# Mutational analysis of a minibinder designed against a deazaflavin-dependent oxidoreductase

The target was a bacterial deazaflavin-dependent oxidoreductase of the nitroreductase family.

Target sequence: MNFASRETVADERVLYLTTTGRRTGLPREIEIWFAVWCERLYLFAETGEAANWVKNIRRNPRVSIRIGGWRVDATARVLDRHNDRKLWDQVAEIAIRKYGWGDGLPVEITPLSSCAPHCHSSIERGAGH

Starting binder sequence: SEEVERLKEEIRSKGEMQIESSEEDGSWSIFVMYVRDDDLKLLYVDGARSEAEILRRAIEELQ

Predicted complex (target, then binder):
């Protein structure tokens, strides 16, 4: 599955996000810049919670993404400045390196079928038996 | 449309864009990230009645 390949996805400048319209229930697609971190995608809302696509995600977090010729079903999560501080700062730094700017509200996109990568999990060493 | 795609390609030659419309009133808005005189700039335009119009207004502002 090429969606998880950061090198293939990271070369794209934009992706196409489809959210469910919060009033109409109809699909609404936008073009948007993004960052890749730990095999997930991060979108940035420059108007924060006022962005229509963020409001749609708050109502229904199921989304789809078109990128590099792939279409992927995913879930979206709006980051919280307090609870997600480390992740927020990390993905903002990546956006700054990619675009020169990274102070929008981050939204995490997780493919429905992805495995948890090491950067979001710990390897537990079990007690010897 | 072909006009919309041509307008988008013109903007893409200058920078990156984020474009959407509102369900509440049908208005369009756009952000364009671009570089001018070695400085990063962010253009924001809103209030257009169509996708083509918001793109044309953005191009005019980028001139």

Every judgment of binding came from a prediction of the interface, with structures and outcomes alike computed rather than measured.

## The binder's first strand

The E20S mutant was a poorer predicted binder than the starting design. Glu20, on the binder's first strand, had hydrogen-bonded to the backbone of Asn52 and Trp53 in a target helix, and also to the Asn52 side chain. With serine there, the binder could not be placed reliably. The shorter, uncharged side chain probably could not replace a carboxylate as a partner for the backbone NH groups.

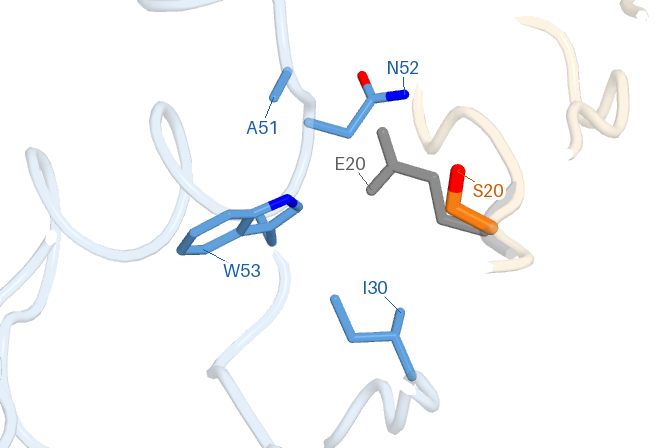
E20S laid onto the parent's pose, with the old side chain in gray, the new one in orange, and target Ile30, Ala51, Asn52 and Trp53 in blue. In every panel, a dashed line is a polar contact in that particular model; the text counts only contacts that most of the models share.

E16L, on the same strand, also ranked worse. Binder Glu16 had rested against Arg13 in a target loop and formed a salt bridge with it, whereas the leucine mutant had no well-defined position on the target. A side chain with no polar group may have been a poor match for this site. The starting design remained the parent sequence.

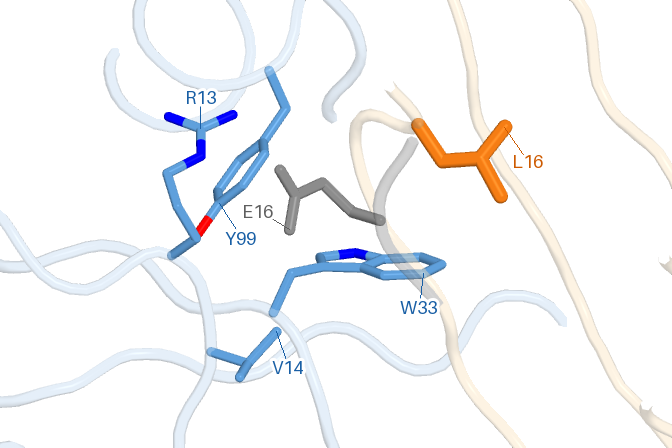
E16L overlaid on the parent's pose, beside target Arg13, Val14, Trp33 and Tyr99.

S22N brought a predicted gain and was carried forward. At the end of the strand, binder Ser22 had only grazed target Arg28 and Asn52, but Asn22 settled against Asn52. Asparagine is somewhat longer than serine and still polar, which plausibly let it close a gap at this polar patch.

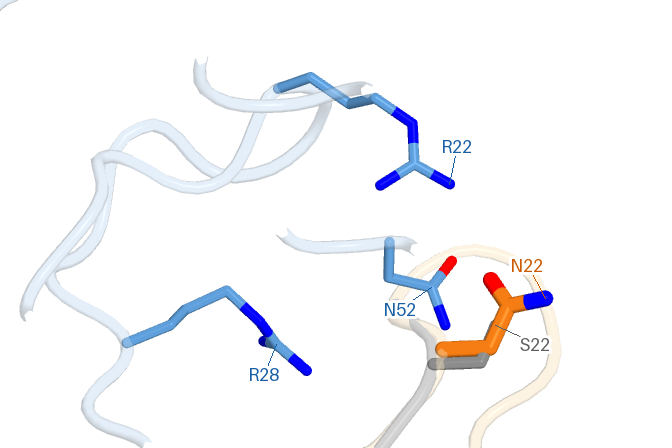
S22N with target Arg22, Arg28 and Asn52.

With N22E, the modelled interaction became much weaker. Where binder Asn22 had lain against target Asn52, the mutant gave no dependable arrangement to inspect. Glutamate adds both length and negative charge close to the binder's own Glu20, Glu23 and Glu24, and either property could have been responsible. Asn22 was retained.

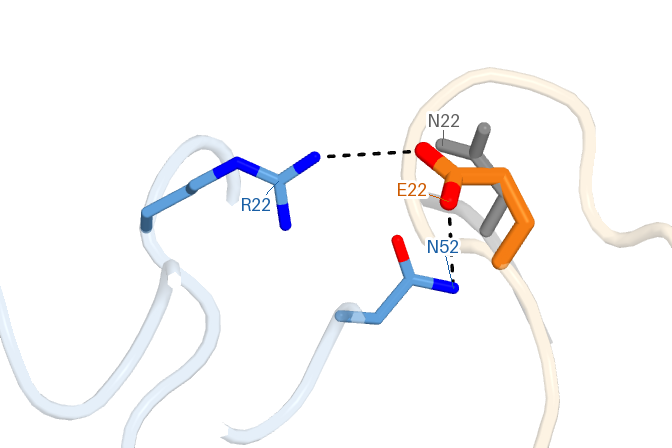
N22E with target Arg22 and Asn52.

M17H caused a large predicted loss. Binder Met17 had leaned on Glu31 in a target strand, and the histidine mutant could not be positioned with confidence. A rigid ring may fit beside this strand less easily than a flexible, unbranched methionine.

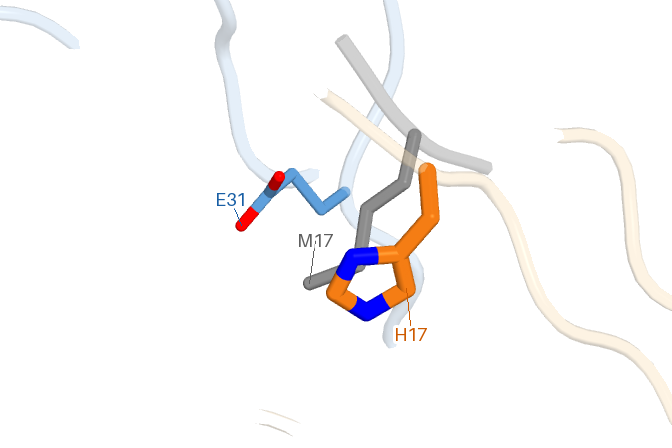
M17H beside target Glu31.

## The acidic loop and the surrounding contacts

The triple mutant E16K+E23I+F31T ranked far worse than the parent sequence, and its placement was uncertain. In the parent, Glu23 in the binder's loop had hydrogen-bonded to the backbone of target Arg22, Arg23 and Thr24 and to the Thr24 side chain, while forming a salt bridge with Arg22. An isoleucine side chain can do none of this. E16K also put a positive charge where the binder had faced target Arg13, and F31T removed a second-strand ring that had contacted target Glu46 and Thr47. The loss could not be assigned to any one mutation.

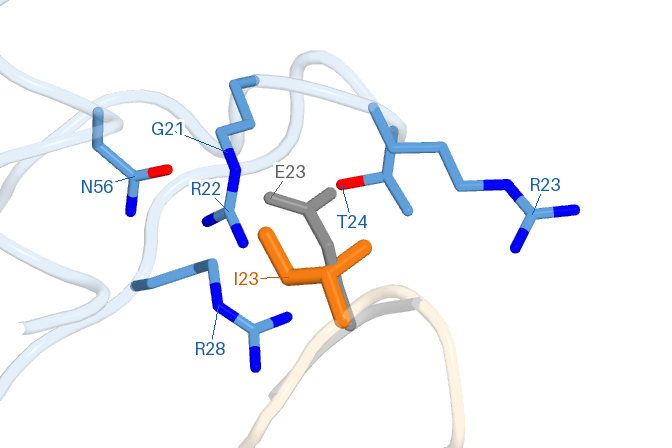
E23I superimposed on the parent's pose, with target Gly21, Arg22, Arg23, Thr24, Arg28 and Asn56.

R12G+Q18G+S21H was likewise a much poorer predicted binder. Arg12, on the binder's first helix, had formed a salt bridge with target Glu31. Binder Gln18 had touched target Ile32 and hydrogen-bonded to Trp53, and binder Ser21 had hydrogen-bonded to target Arg28. No reliable complex emerged for the mutant. The glycines removed interacting side chains and may also have loosened the helix and strand, although their effects were not separated from each other or from that of the histidine.

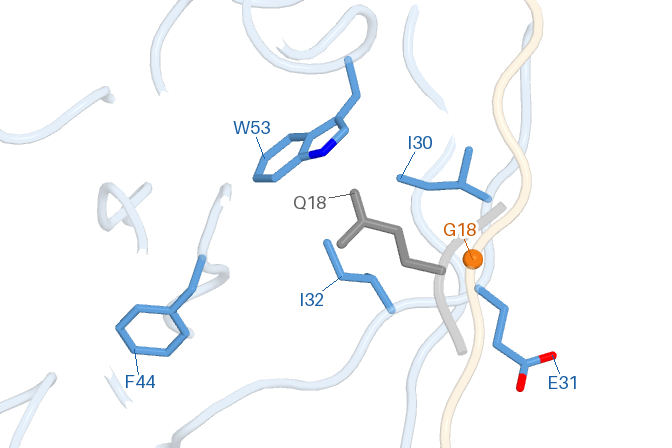
Q18G laid onto the parent's pose, with target Ile30, Glu31, Ile32, Phe44 and Trp53.

E23K alone produced a large predicted loss. Binder Glu23 had been cradled by the target loop from Gly21 to Thr24, with Arg28 alongside, and the lysine mutant found no convincing position. Backbone NH groups flanked by arginines make a natural site for an anion. Lysine cannot accept those hydrogen bonds and would be repelled by the arginines, so the result suggested that this loop favored a carboxylate.

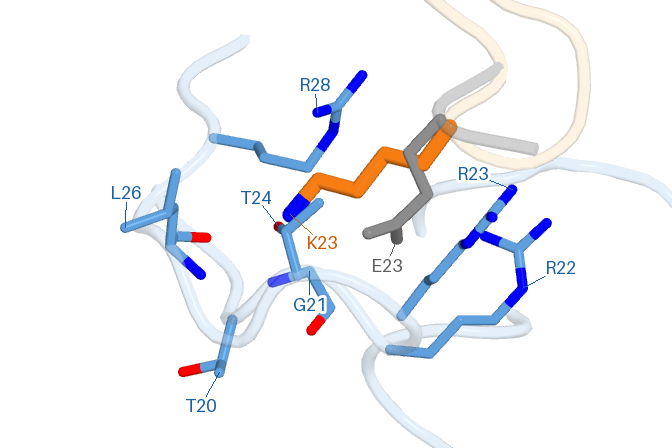
E23K overlaid on the parent's pose, with target Thr20, Gly21, Arg22, Arg23, Thr24, Leu26 and Arg28.

## The sheet facing target Glu31 to Trp33

F31V strengthened the modelled interaction, and this mutant became the parent sequence. Binder Phe31 had lain against target Glu46 and Thr47, whereas Val31 contacted Trp33 and Glu46. Elsewhere, binder Glu16 gained contact with target Trp33, and binder Gln18 formed a hydrogen bond to the backbone of target Phe44. Valine is compact and well suited to a strand, and it may have let the sheet settle differently around Trp33.

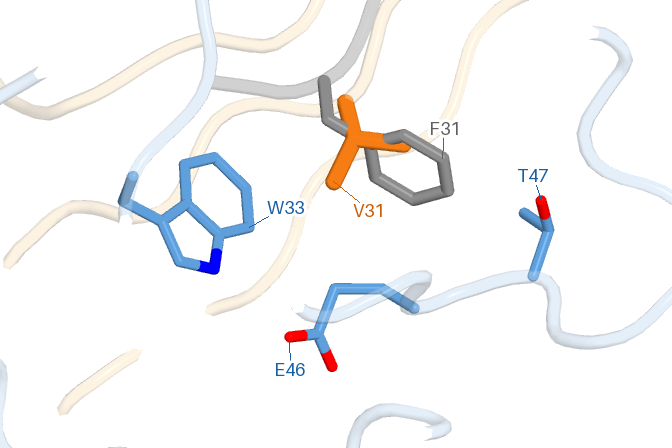
F31V with target Trp33, Glu46 and Thr47.

Against this new parent sequence, Q18Y ranked far worse. Binder Gln18 had fitted against target Ile32 and Trp33 while reaching the Phe44 backbone, and the tyrosine mutant could not be placed with any certainty. A site that accommodated a slender, flexible amide probably lacked the room or the hydrogen-bond geometry for a bulky ring.

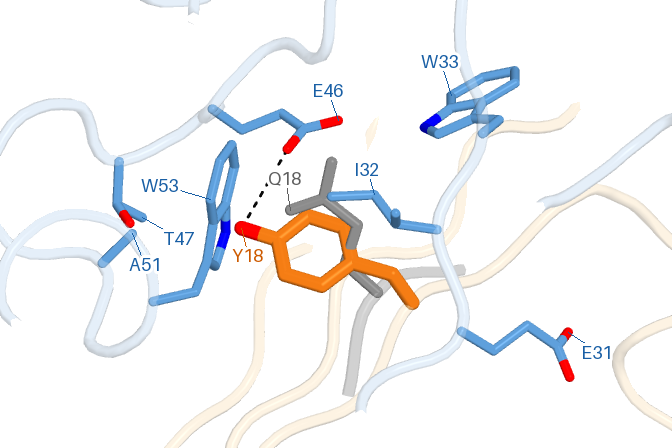
Q18Y among target Glu31, Ile32, Trp33, Glu46, Thr47, Ala51 and Trp53.

A large predicted loss also followed Q18A+E20L+E24N. These mutations removed the binder amide that had reached target Phe44, the carboxylate that had engaged target Asn52 and Trp53, and the loop charge that had paired with target Arg22. The resulting model was too uncertain to interpret. Losing several polar anchors at once was a likely cause, but the share of each was unknown.

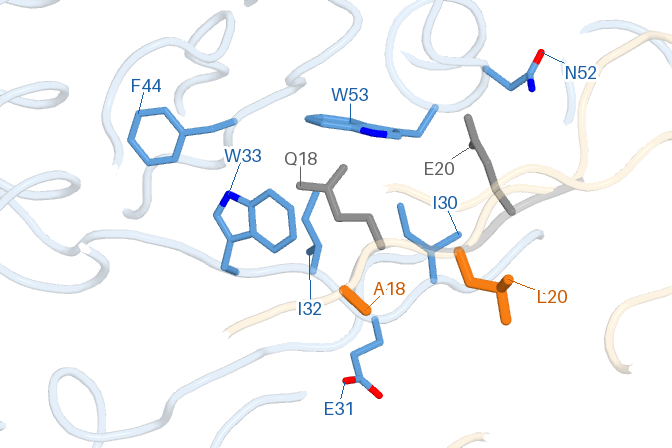
Q18A and E20L laid onto the parent's pose, with target Ile30, Glu31, Ile32, Trp33, Phe44, Asn52 and Trp53.

M17Y made the modelled interaction much weaker. In this parent sequence, binder Met17 had only brushed target Glu31, Ile32 and Trp33. Tyr17 pressed against Glu31 and hydrogen-bonded to it, and binder Arg12 gained contact with target Arg13. These added contacts did not explain the loss. Taken with M17H, the result suggested that position 17 tolerated rings poorly, even one that found a hydrogen-bond partner.

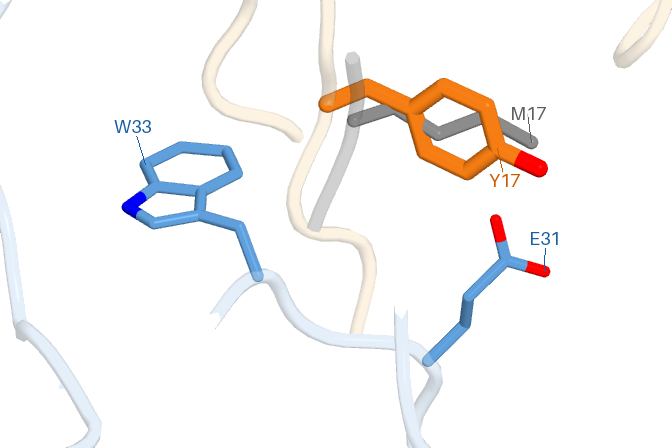
M17Y with target Glu31 and Trp33.

## The patch around target Arg13 and Tyr99

E16D+V31M+L42M was a poorer predicted binder than the parent sequence. Binder Asp16 kept the salt bridge with target Arg13 and added a hydrogen bond to Trp33, but no longer reached Tyr99. Binder Met31 touched target Glu46 without the Trp33 contact that valine had made, while Met42, on the third strand, met target Glu46 and Trp101 as leucine had.

Nearby, binder Gln18 exchanged its hydrogen bond to target Phe44 for one to Trp53 and lost contact with Trp33, and binder Met33 parted from target Tyr99. Thinner coverage of the aromatic Trp33 and Tyr99 may have outweighed the new hydrogen bonds, though no single mutation could be blamed.

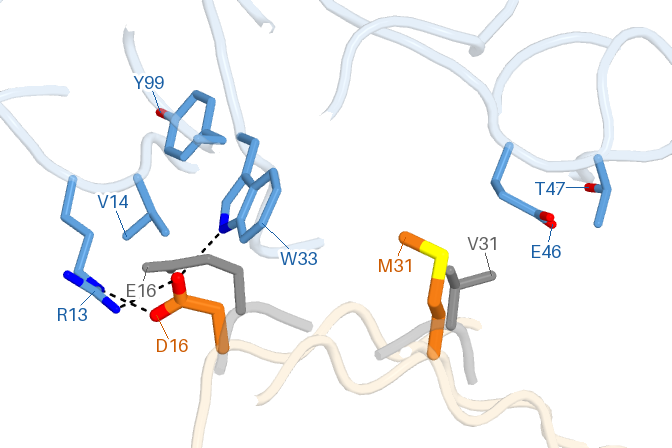
E16D and V31M with target Arg13, Val14, Trp33, Glu46, Thr47 and Tyr99.

E16Q ranked better and was incorporated into the parent sequence. Binder Glu16 had contacted target Arg13, Trp33 and Tyr99, whereas Gln16 kept only the Tyr99 contact and gave up the salt bridge. The contacts therefore did not account for the gain. One possibility was that a neutral amide cost less to withdraw from water than a carboxylate. The result also implied that the earlier loss with E16L reflected more than the missing charge, although that mutant had a different parent.

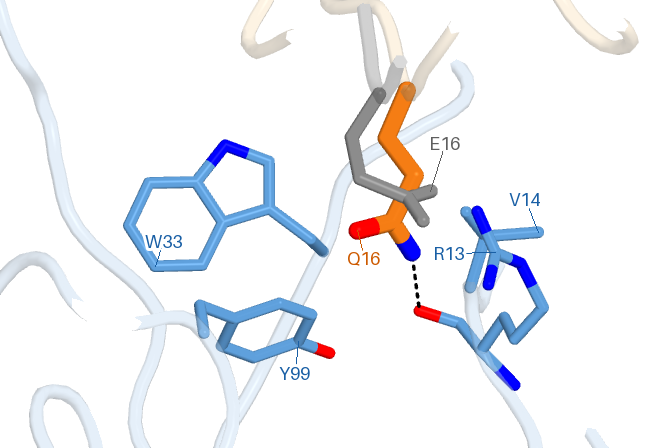
E16Q with target Arg13, Val14, Trp33 and Tyr99.

Q16Y+S21F+V31F gave a further predicted gain, and all three mutations were kept. Where binder Gln16 had touched only target Tyr99, Tyr16 spread across Arg13, Val14, Trp33 and Tyr99. Binder Phe21 lay against target Arg28 in place of the serine's hydrogen bonds, and the restored Phe31 contacted target Thr47 as well as Glu46. The backbone of binder Arg12 and Gly15 formed hydrogen bonds to target Arg13, while binder Gln18 gained contact with target Ile30 and lost its bond to Phe44.

Aromatic rings pair well with other rings and with the flat guanidinium group of arginine, which could explain why Tyr16 and Phe21 suited these sites. The improvement nevertheless belonged to the combination, and it did not show that phenylalanine had become preferable to valine at position 31.

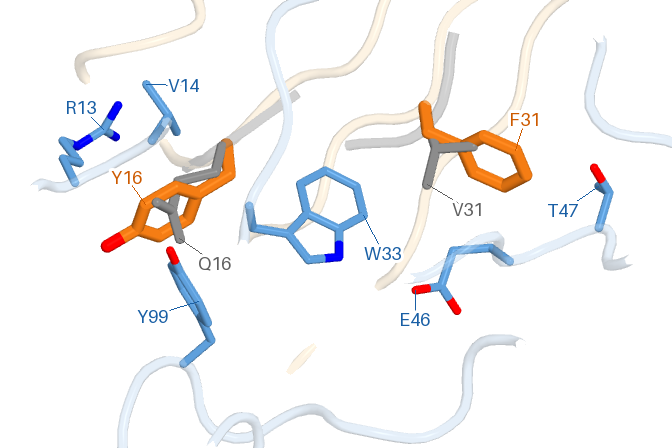
Q16Y and V31F with target Arg13, Val14, Trp33, Glu46, Thr47 and Tyr99.

## The target helix at Asn52 and Trp53

E20S, introduced into this parent sequence, weakened the modelled interaction. Binder Glu20 had rested against target Asn52 and Trp53 and hydrogen-bonded to the backbone of both. Ser20 bonded only to Asn52, and binder Glu24 lost a salt bridge with target Arg23. As in the starting design, serine appeared unable to stand in for a carboxylate at the helix backbone, and Glu20 was retained.

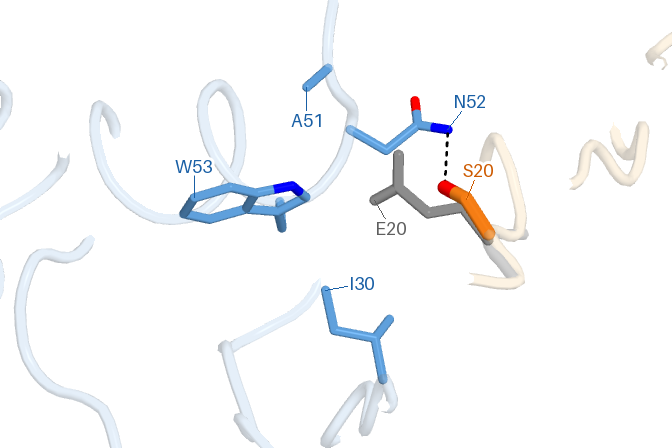
E20S with target Ile30, Ala51, Asn52 and Trp53.

## The interface as a whole

The best design came from the Q16Y+S21F+V31F mutant. It ranked far better than the starting design, and its interface was predicted with confidence. Because position 31 had returned to phenylalanine, the net change was E16Y+S21F+S22N.

Final binder sequence: SEEVERLKEEIRSKGYMQIEFNEEDGSWSIFVMYVRDDDLKLLYVDGARSEAEILRRAIEELQ

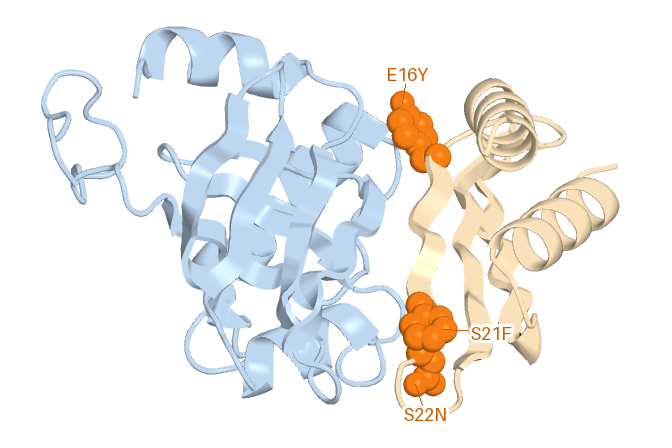
The final complex, with the target in pale blue, the binder in pale orange and the side chains that differ from the start as orange spheres.

The predictions favored a binder with polar anchors along its first strand and the following loop. These were a carboxylate at position 20 for the backbone of target Asn52 and Trp53, another at position 23 for the target's Arg22 to Thr24 loop, and a slender glutamine at position 18 beside target Ile32 and Trp33. Asparagine was preferred at binder position 22, and flexible methionine at position 17.

Binder position 16 did not need a salt bridge: glutamine ranked above glutamate, and tyrosine featured in the best combination, together with Phe21 against target Arg28. Valine and phenylalanine were both workable at binder position 31. Binder Met33, Leu40 and Leu42 gave hydrophobic cover to the region around target Trp101, although none was tested alone. The predictions argued against serine at binder position 20, positive charge at 23, glutamate at 22, leucine at 16, and rings at 17 or 18.